# Side-chain replacements in a minibinder against a fungal YCII-related domain

The target is a YCII-related domain-containing protein from the leotiomyceta fungi. Its site consists of β-strands bordered by loops and a short helix, and the 75-residue binder meets it with helices 1 and 3.

Target sequence: MANKVQNEWLIIVPDAEGKLEERMRVRAAHIDNVKKHVDSGFFQMGGAMLRAQPQEQELDISGSIVVARAATAEEVLAVLKEDIYAHTGVWDLKNVQIYPVRALVLSFRIYKHTADESVHM

Starting binder: SMDRQIIRAVTNFLLRRLKKVLKKSQYREARRRLLKYVAKMEEEDEDGGGNLSDRLNKIFQTAERIYYEVLKDDN

Here is the predicted structure of the unmutated complex.
Amino acid sequence: MANKVQNEWLIIVPDAEGKLEERMRVRAAHIDNVKKHVDSGFFQMGGAMLRAQPQEQELDISGSIVVARAATAEEVLAVLKEDIYAHTGVWDLKNVQIYPVRALVLSFRIYKHTADESVHM
Amino acid sequence: SMDRQIIRAVTNFLLRRLKKVLKKSQYREARRRLLKYVAKMEEEDEDGGGNLSDRLNKIFQTAERIYYEVLKDDN
């Protein structure tokens, strides 16, 4: 495997305004879906994106960050649209940002990573 | 700026991953090198400047290089 054989994507999914409570309400179902995709190797890692590091004990969540392996960005978007965060409007899918990346250190160690969700609220 | 927030979020993701796959002493050194690289990148970049995707890929590439370097040093 020389390089550029496997497509990897960094995805930044902003939360819609005012959705923190809804995000926490449906988090368990979201985690279940993410675990399926981690187990299949589609999601390499993920977690909450924070507006700032916690200074007052509360997490200021602005969205989600995900690294995925897929042939196209369209496949990534299709998977995101199936998530409960999409169905409930937690994610603002109109403003998703997707960047081609090469995260070989993440891919090389795939079965050593955990399905680490970023939110523990 | 949004670009700086994204860069710092990605850096924190990479550090979390490195912590899970490196021994404590290796992680401490890897963290030092990656944070130094990102700080220099942010210092040298101007607002509204370069391509965010290029900067993110350089951070990924740097994290990968550091990972292999600290493994080979075998402290």

All structures and binding changes are computed, not measured. Each mutant is made from, and compared with, the best binder so far, called the working design.

## A9P, V10P and Y67R

Binder A9 rests on target M49, V10 grazes target L10 and I65, and Y67 grazes target R109. Predicted binding deteriorates sharply, and no reliable pose emerges. Consecutive prolines probably disrupt helix 1, although Y67R may contribute.

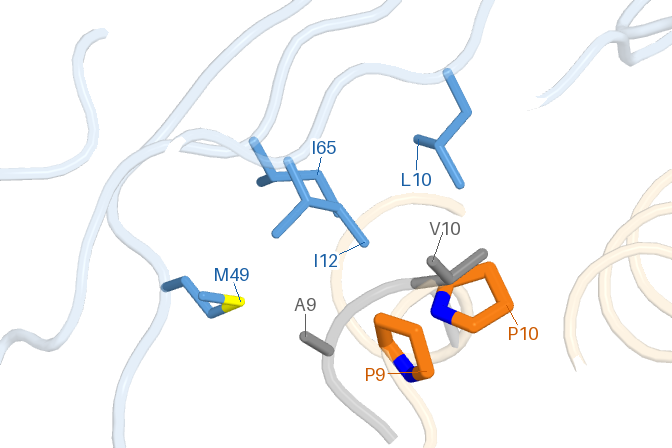
A9P and V10P overlaid on the earlier pose near target L10, I12, M49 and I65, with old side chains gray, new ones orange and target residues blue. Each close-up shows one of several predicted models, with close polar atoms joined by dashes; the description keeps to bonds found in a majority of the models.

## A9I, N57F and F60V

Binder A9 contacts target M49, N57 contacts target V101 and hydrogen-bonds to the R102 backbone, and F60 skims target L10, A103 and L106. The mutant is a weaker predicted binder, with uncertain placement. Phenylalanine cannot make asparagine's side-chain hydrogen bond, which is one possible cause.

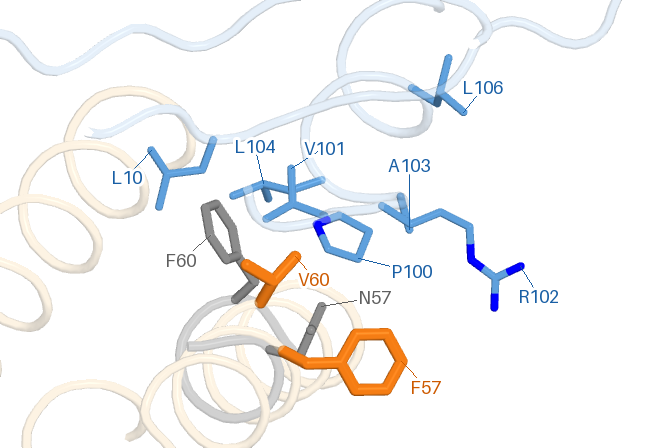
F60V and N57F near target L10, V101, R102 and A103.

## R17D and E64Y

Binder R17 lies against target H113, while E64 brushes target L104 and V105. The modelled mutant roughly matches the working design and is not kept. The pose shifts, D17 grazes target F108 and Y111, and Y64 covers target L104. Binder L56 leaves target Y99, so gains and losses may cancel.

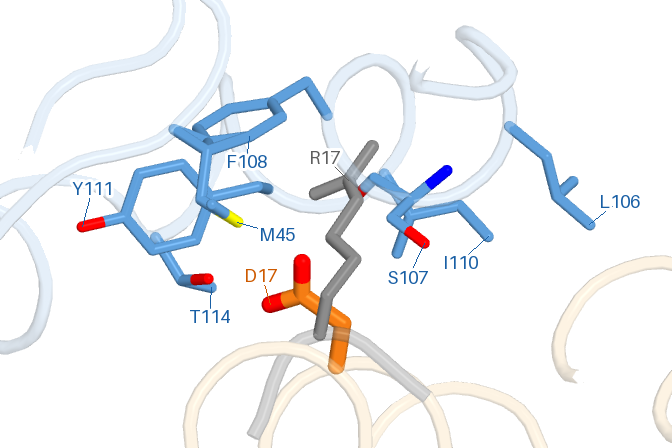
R17D near target L106, F108 and Y111.

## L14I, R16N and L18T

Binder R16 forms a salt bridge with target D116; L14 and L18 have no stable partners. The mutant keeps about the same predicted affinity and is set aside. The bridge disappears and T18 only skims target I110, suggesting that this charge pair matters little.

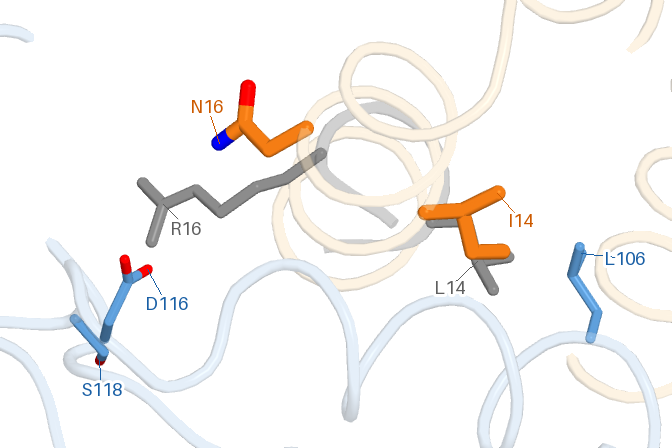
R16N and L14I near target L106, D116 and S118.

## V10Y, F13M and L52W

Binder V10 grazes target L10 and I65, F13 covers target M45, G46, G47 and I65, and L52 meets target Y99. The prediction is reduced binding, without a dependable pose. The two large new rings may crowd the sheet, but no replacement is isolated.

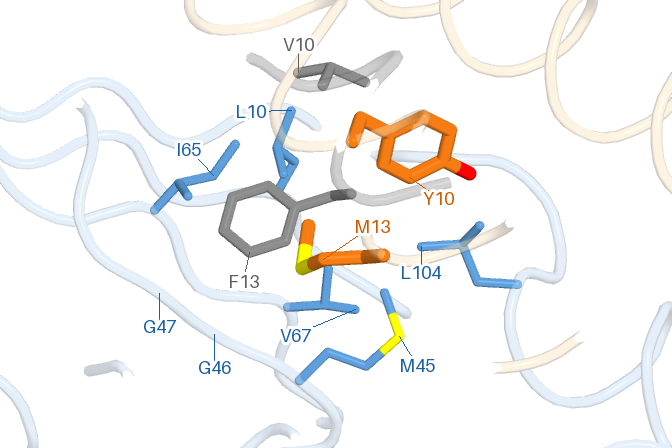
F13M and V10Y near target L10, M45, G46, G47 and I65.

## F13L

Binder F13 sits over target M45, G46, G47 and I65. Predicted binding increases greatly, and this becomes the working design. L13 keeps those partners except G47. The pose shifts so that binder A9 reaches target I65, while Q5 contacts target R51 and hydrogen-bonds to S62. The smaller, still nonpolar leucine probably lets helix 1 settle better onto the sheet.

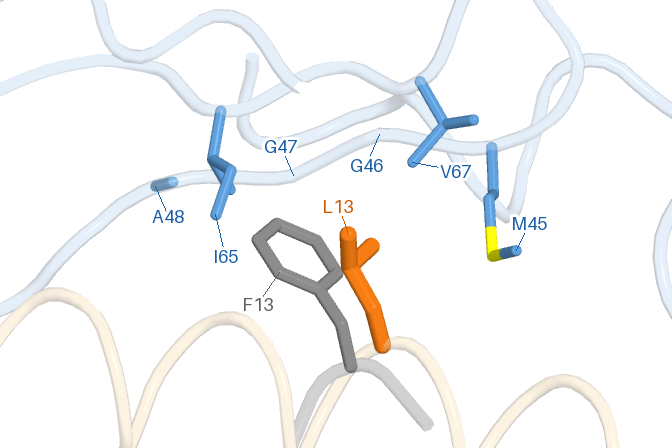
F13L near target M45, G46, G47 and I65.

## Q5M, L14Y and E64M

Binder Q5 engages target R51 and S62, L14 touches target M45, and E64 touches target V105. Computed binding falls steeply. M5 moves to target M49, giving up the hydrogen bond, and M64 moves to target L104. Y14 adds target F108 and a bond to the A103 backbone, but helix 3 loses its hold on target V67 and P100 and part of its contact with Y99, which may outweigh these additions.

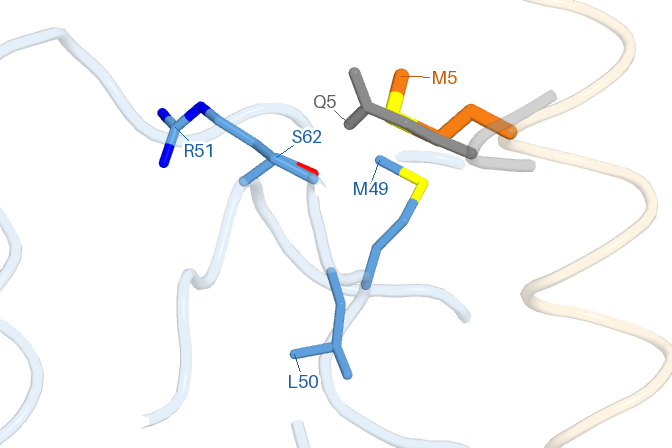
Q5M near target M49, L50, R51 and S62.

## R16K, L56M and E64M

Binder R16 hydrogen-bonds to the target G46 backbone, L56 lies on target L10 and Y99, and E64 on target V105. This mutant is expected to bind more weakly. All three positions keep their partners, K16 adding target H120 and M64 target L106. Binder V10, L14 and R17 lose contacts, however, so helix 1 may be less well seated.

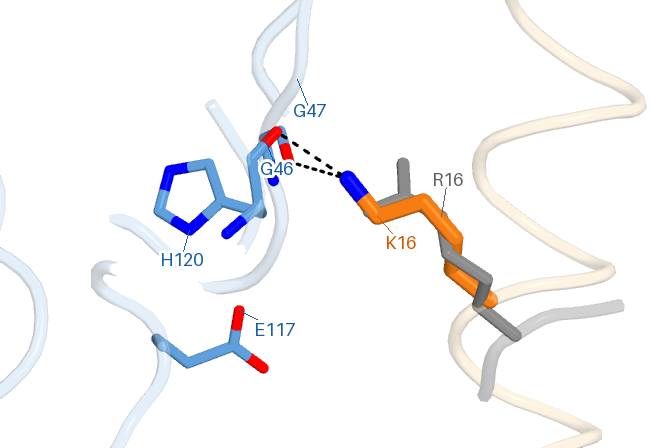
R16K near target G46, E117 and H120.

## L14S

Binder L14 leans on target M45. With serine in its place, the modelled binder underperforms the working design. S14 has no lasting contact, and binder A9 and V10 lose target M49 and I65, respectively. A small polar side chain is probably unable to cover the methionine and brace the helix.

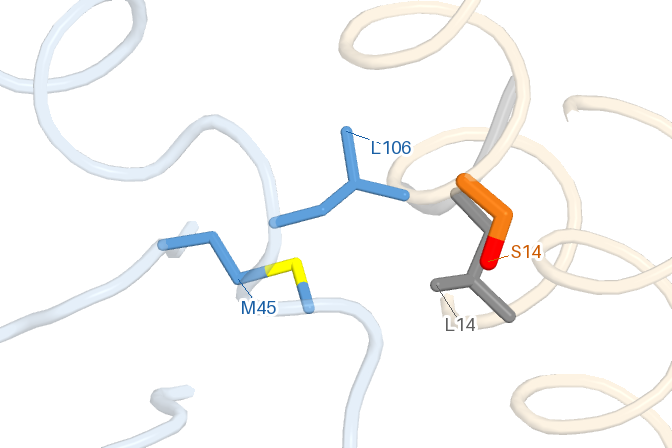
L14S near target M45 and L106.

## L13K

Binder L13 contacts target M45, G46 and I65. The mutant loses much of its predicted affinity. K13 hydrogen-bonds to the target G46 backbone but gives up I65, and binder V10, L14 and R17 also lose contacts. That bond probably cannot repay the cost of placing a charge on this nonpolar patch.

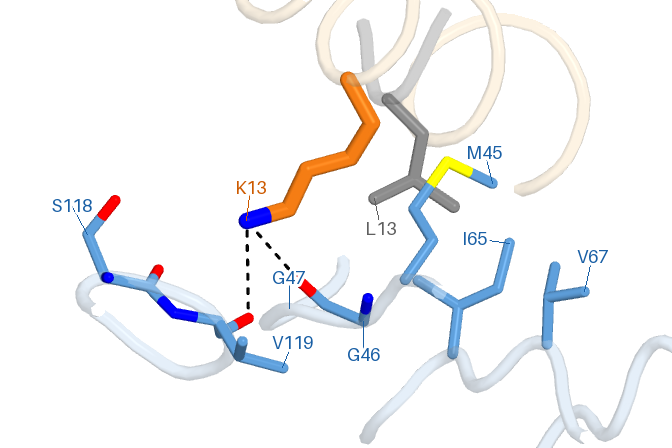
L13K near target M45, G46, G47 and I65.

## K20M, V21K and L56I

Binder K20 and V21 make no persistent target contacts, while L56 rests on target L10 and Y99. The prediction is improved binding, and all three replacements are carried forward. M20 reaches target Y111, K21 lies along target V105 and L106 and hydrogen-bonds to the V105 backbone, and I56 keeps leucine's partners. Extending the interface along helix 1 plausibly offsets hydrogen bonds lost at binder N57 and Y67, though individual contributions are unresolved.

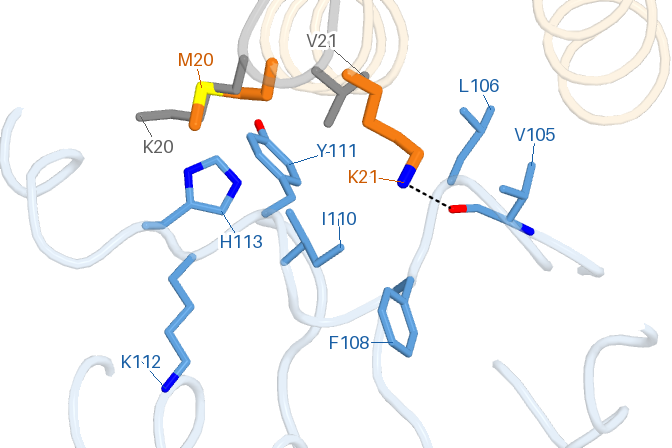
V21K and K20M near target V105, L106 and Y111.

## R28K

Binder R28, in helix 2, has no regular contact with the target. The computed change in binding is negligible, and the working design stays. K28 is equally uninvolved, as might be expected of a conservative replacement outside the interface.

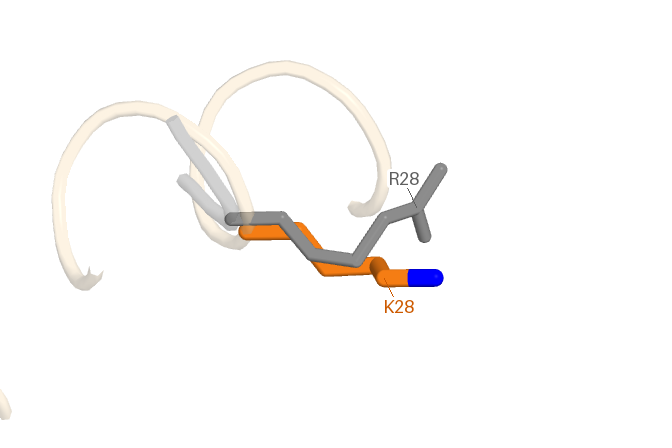
R28K, with no target residue close enough to draw.

## I6E, L14M and E64N

Binder I6 contacts target I12, L14 target M45, and E64 target L104 and V105. Predicted binding drops severely, and the pose becomes unreliable. A charge facing target I12 is a plausible cause, but the other replacements cannot be excluded.

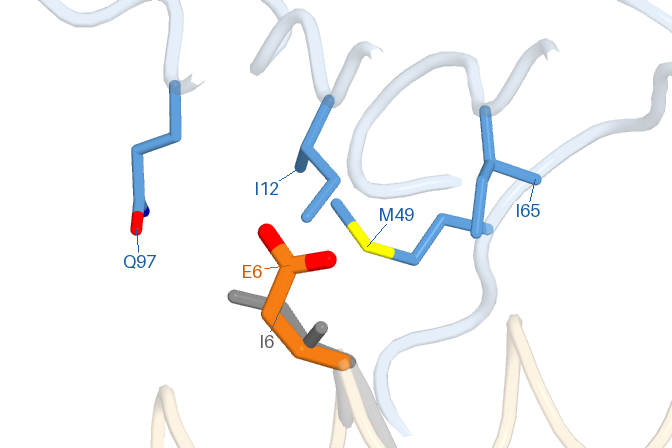
I6E overlaid on the earlier pose near target I12, M49, I65 and Q97.

## I6R, S53N and F60I

Binder I6 sits against target I12, S53 against target Y99, and F60 against target V101 and A103. The mutant is a far weaker predicted binder, with no trustworthy placement. Position 6 again receives a charge, now positive, which suggests a need for nonpolar character there, although losing the ring at 60 could also matter.

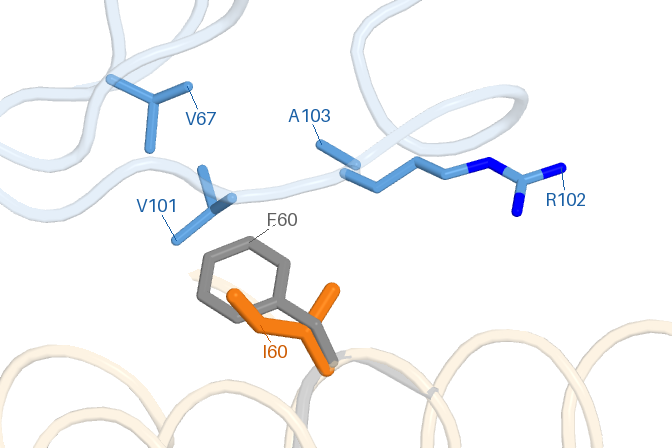
F60I overlaid on the earlier pose near target V67, V101, R102 and A103.

## V10L and L52M

Binder V10 touches target L10, and L52 touches target Y99. In the model, the mutant outbinds the working design and replaces it. Both positions keep their partners, and binder R17 loses target M45, so the contacts do not explain the gain. Leucine's greater helix preference over valine may help.

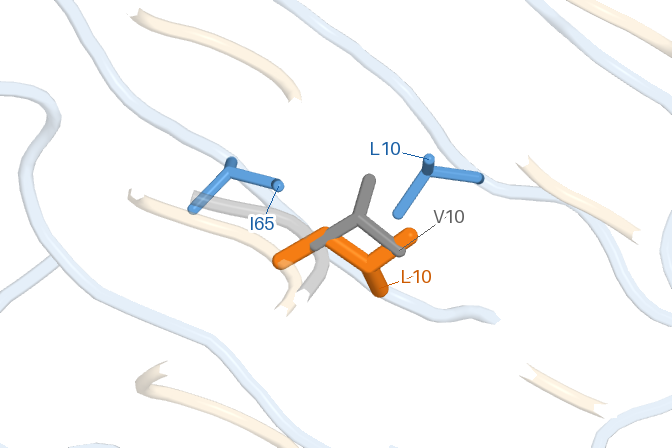
V10L near target L10 and I65.

## Q5Y, R8N and Y68M

Binder Q5 contacts target L50 and R51 and hydrogen-bonds to S62, R8 lies on target Q53, and Y68 on target V105. The mutant loses predicted affinity. Y5 retains the hydrogen bond and adds target M49, but N8 and M68 disengage, and binder S53 leaves target Y99. These losses probably exceed any benefit from the ring.

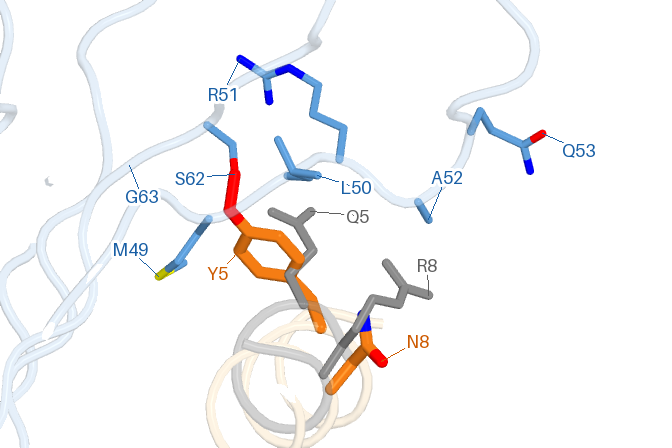
Q5Y and R8N near target M49, L50, R51, Q53 and S62.

## The best design

The best design carries V10L, F13L, K20M, V21K, L52M and L56I. It is predicted to bind far better than the starting binder, with a confidently modelled interface.

Final binder: SMDRQIIRALTNLLLRRLKMKLKKSQYREARRRLLKYVAKMEEEDEDGGGNMSDRINKIFQTAERIYYEVLKDDN

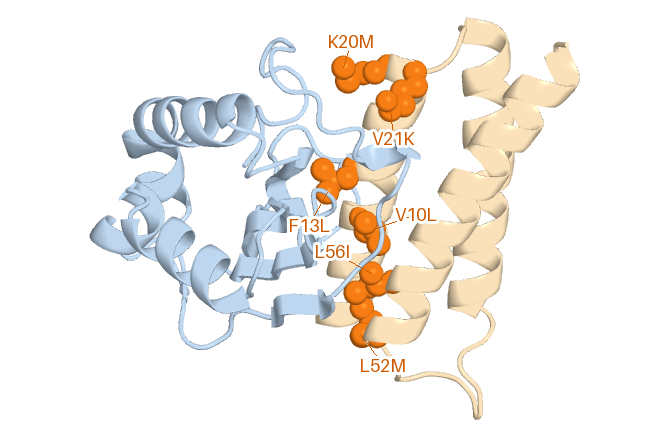
The final complex, with the target pale blue, the binder pale orange and side chains that differ from the start as orange spheres.

## What the predictions favor

The predictions favor moderately sized nonpolar side chains where helix 1 crosses the sheet. The clearest cases, each tested alone, are binder L13 over target M45, G46 and I65, and binder L14 on target M45. Binder I6, A9 and L10 extend this surface across target I12, M49 and L10.

On helix 3, binder M52, S53 and I56 gather around target Y99, F60 covers target V101 and A103, and E64, Y67 and Y68 meet target V105. Polar groups suit the margins: binder Q5 bonds to target S62, while R16, R17 and N57 bond to the target backbone. Long side chains at binder 20 and 21 reach target E117, L106 and F108 in the final model.

The predictions disfavor lysine or phenylalanine at binder 13 and serine at 14. Evidence from combined replacements also argues, less firmly, against charges at 6, prolines within helix 1 and large rings at 10 and 52.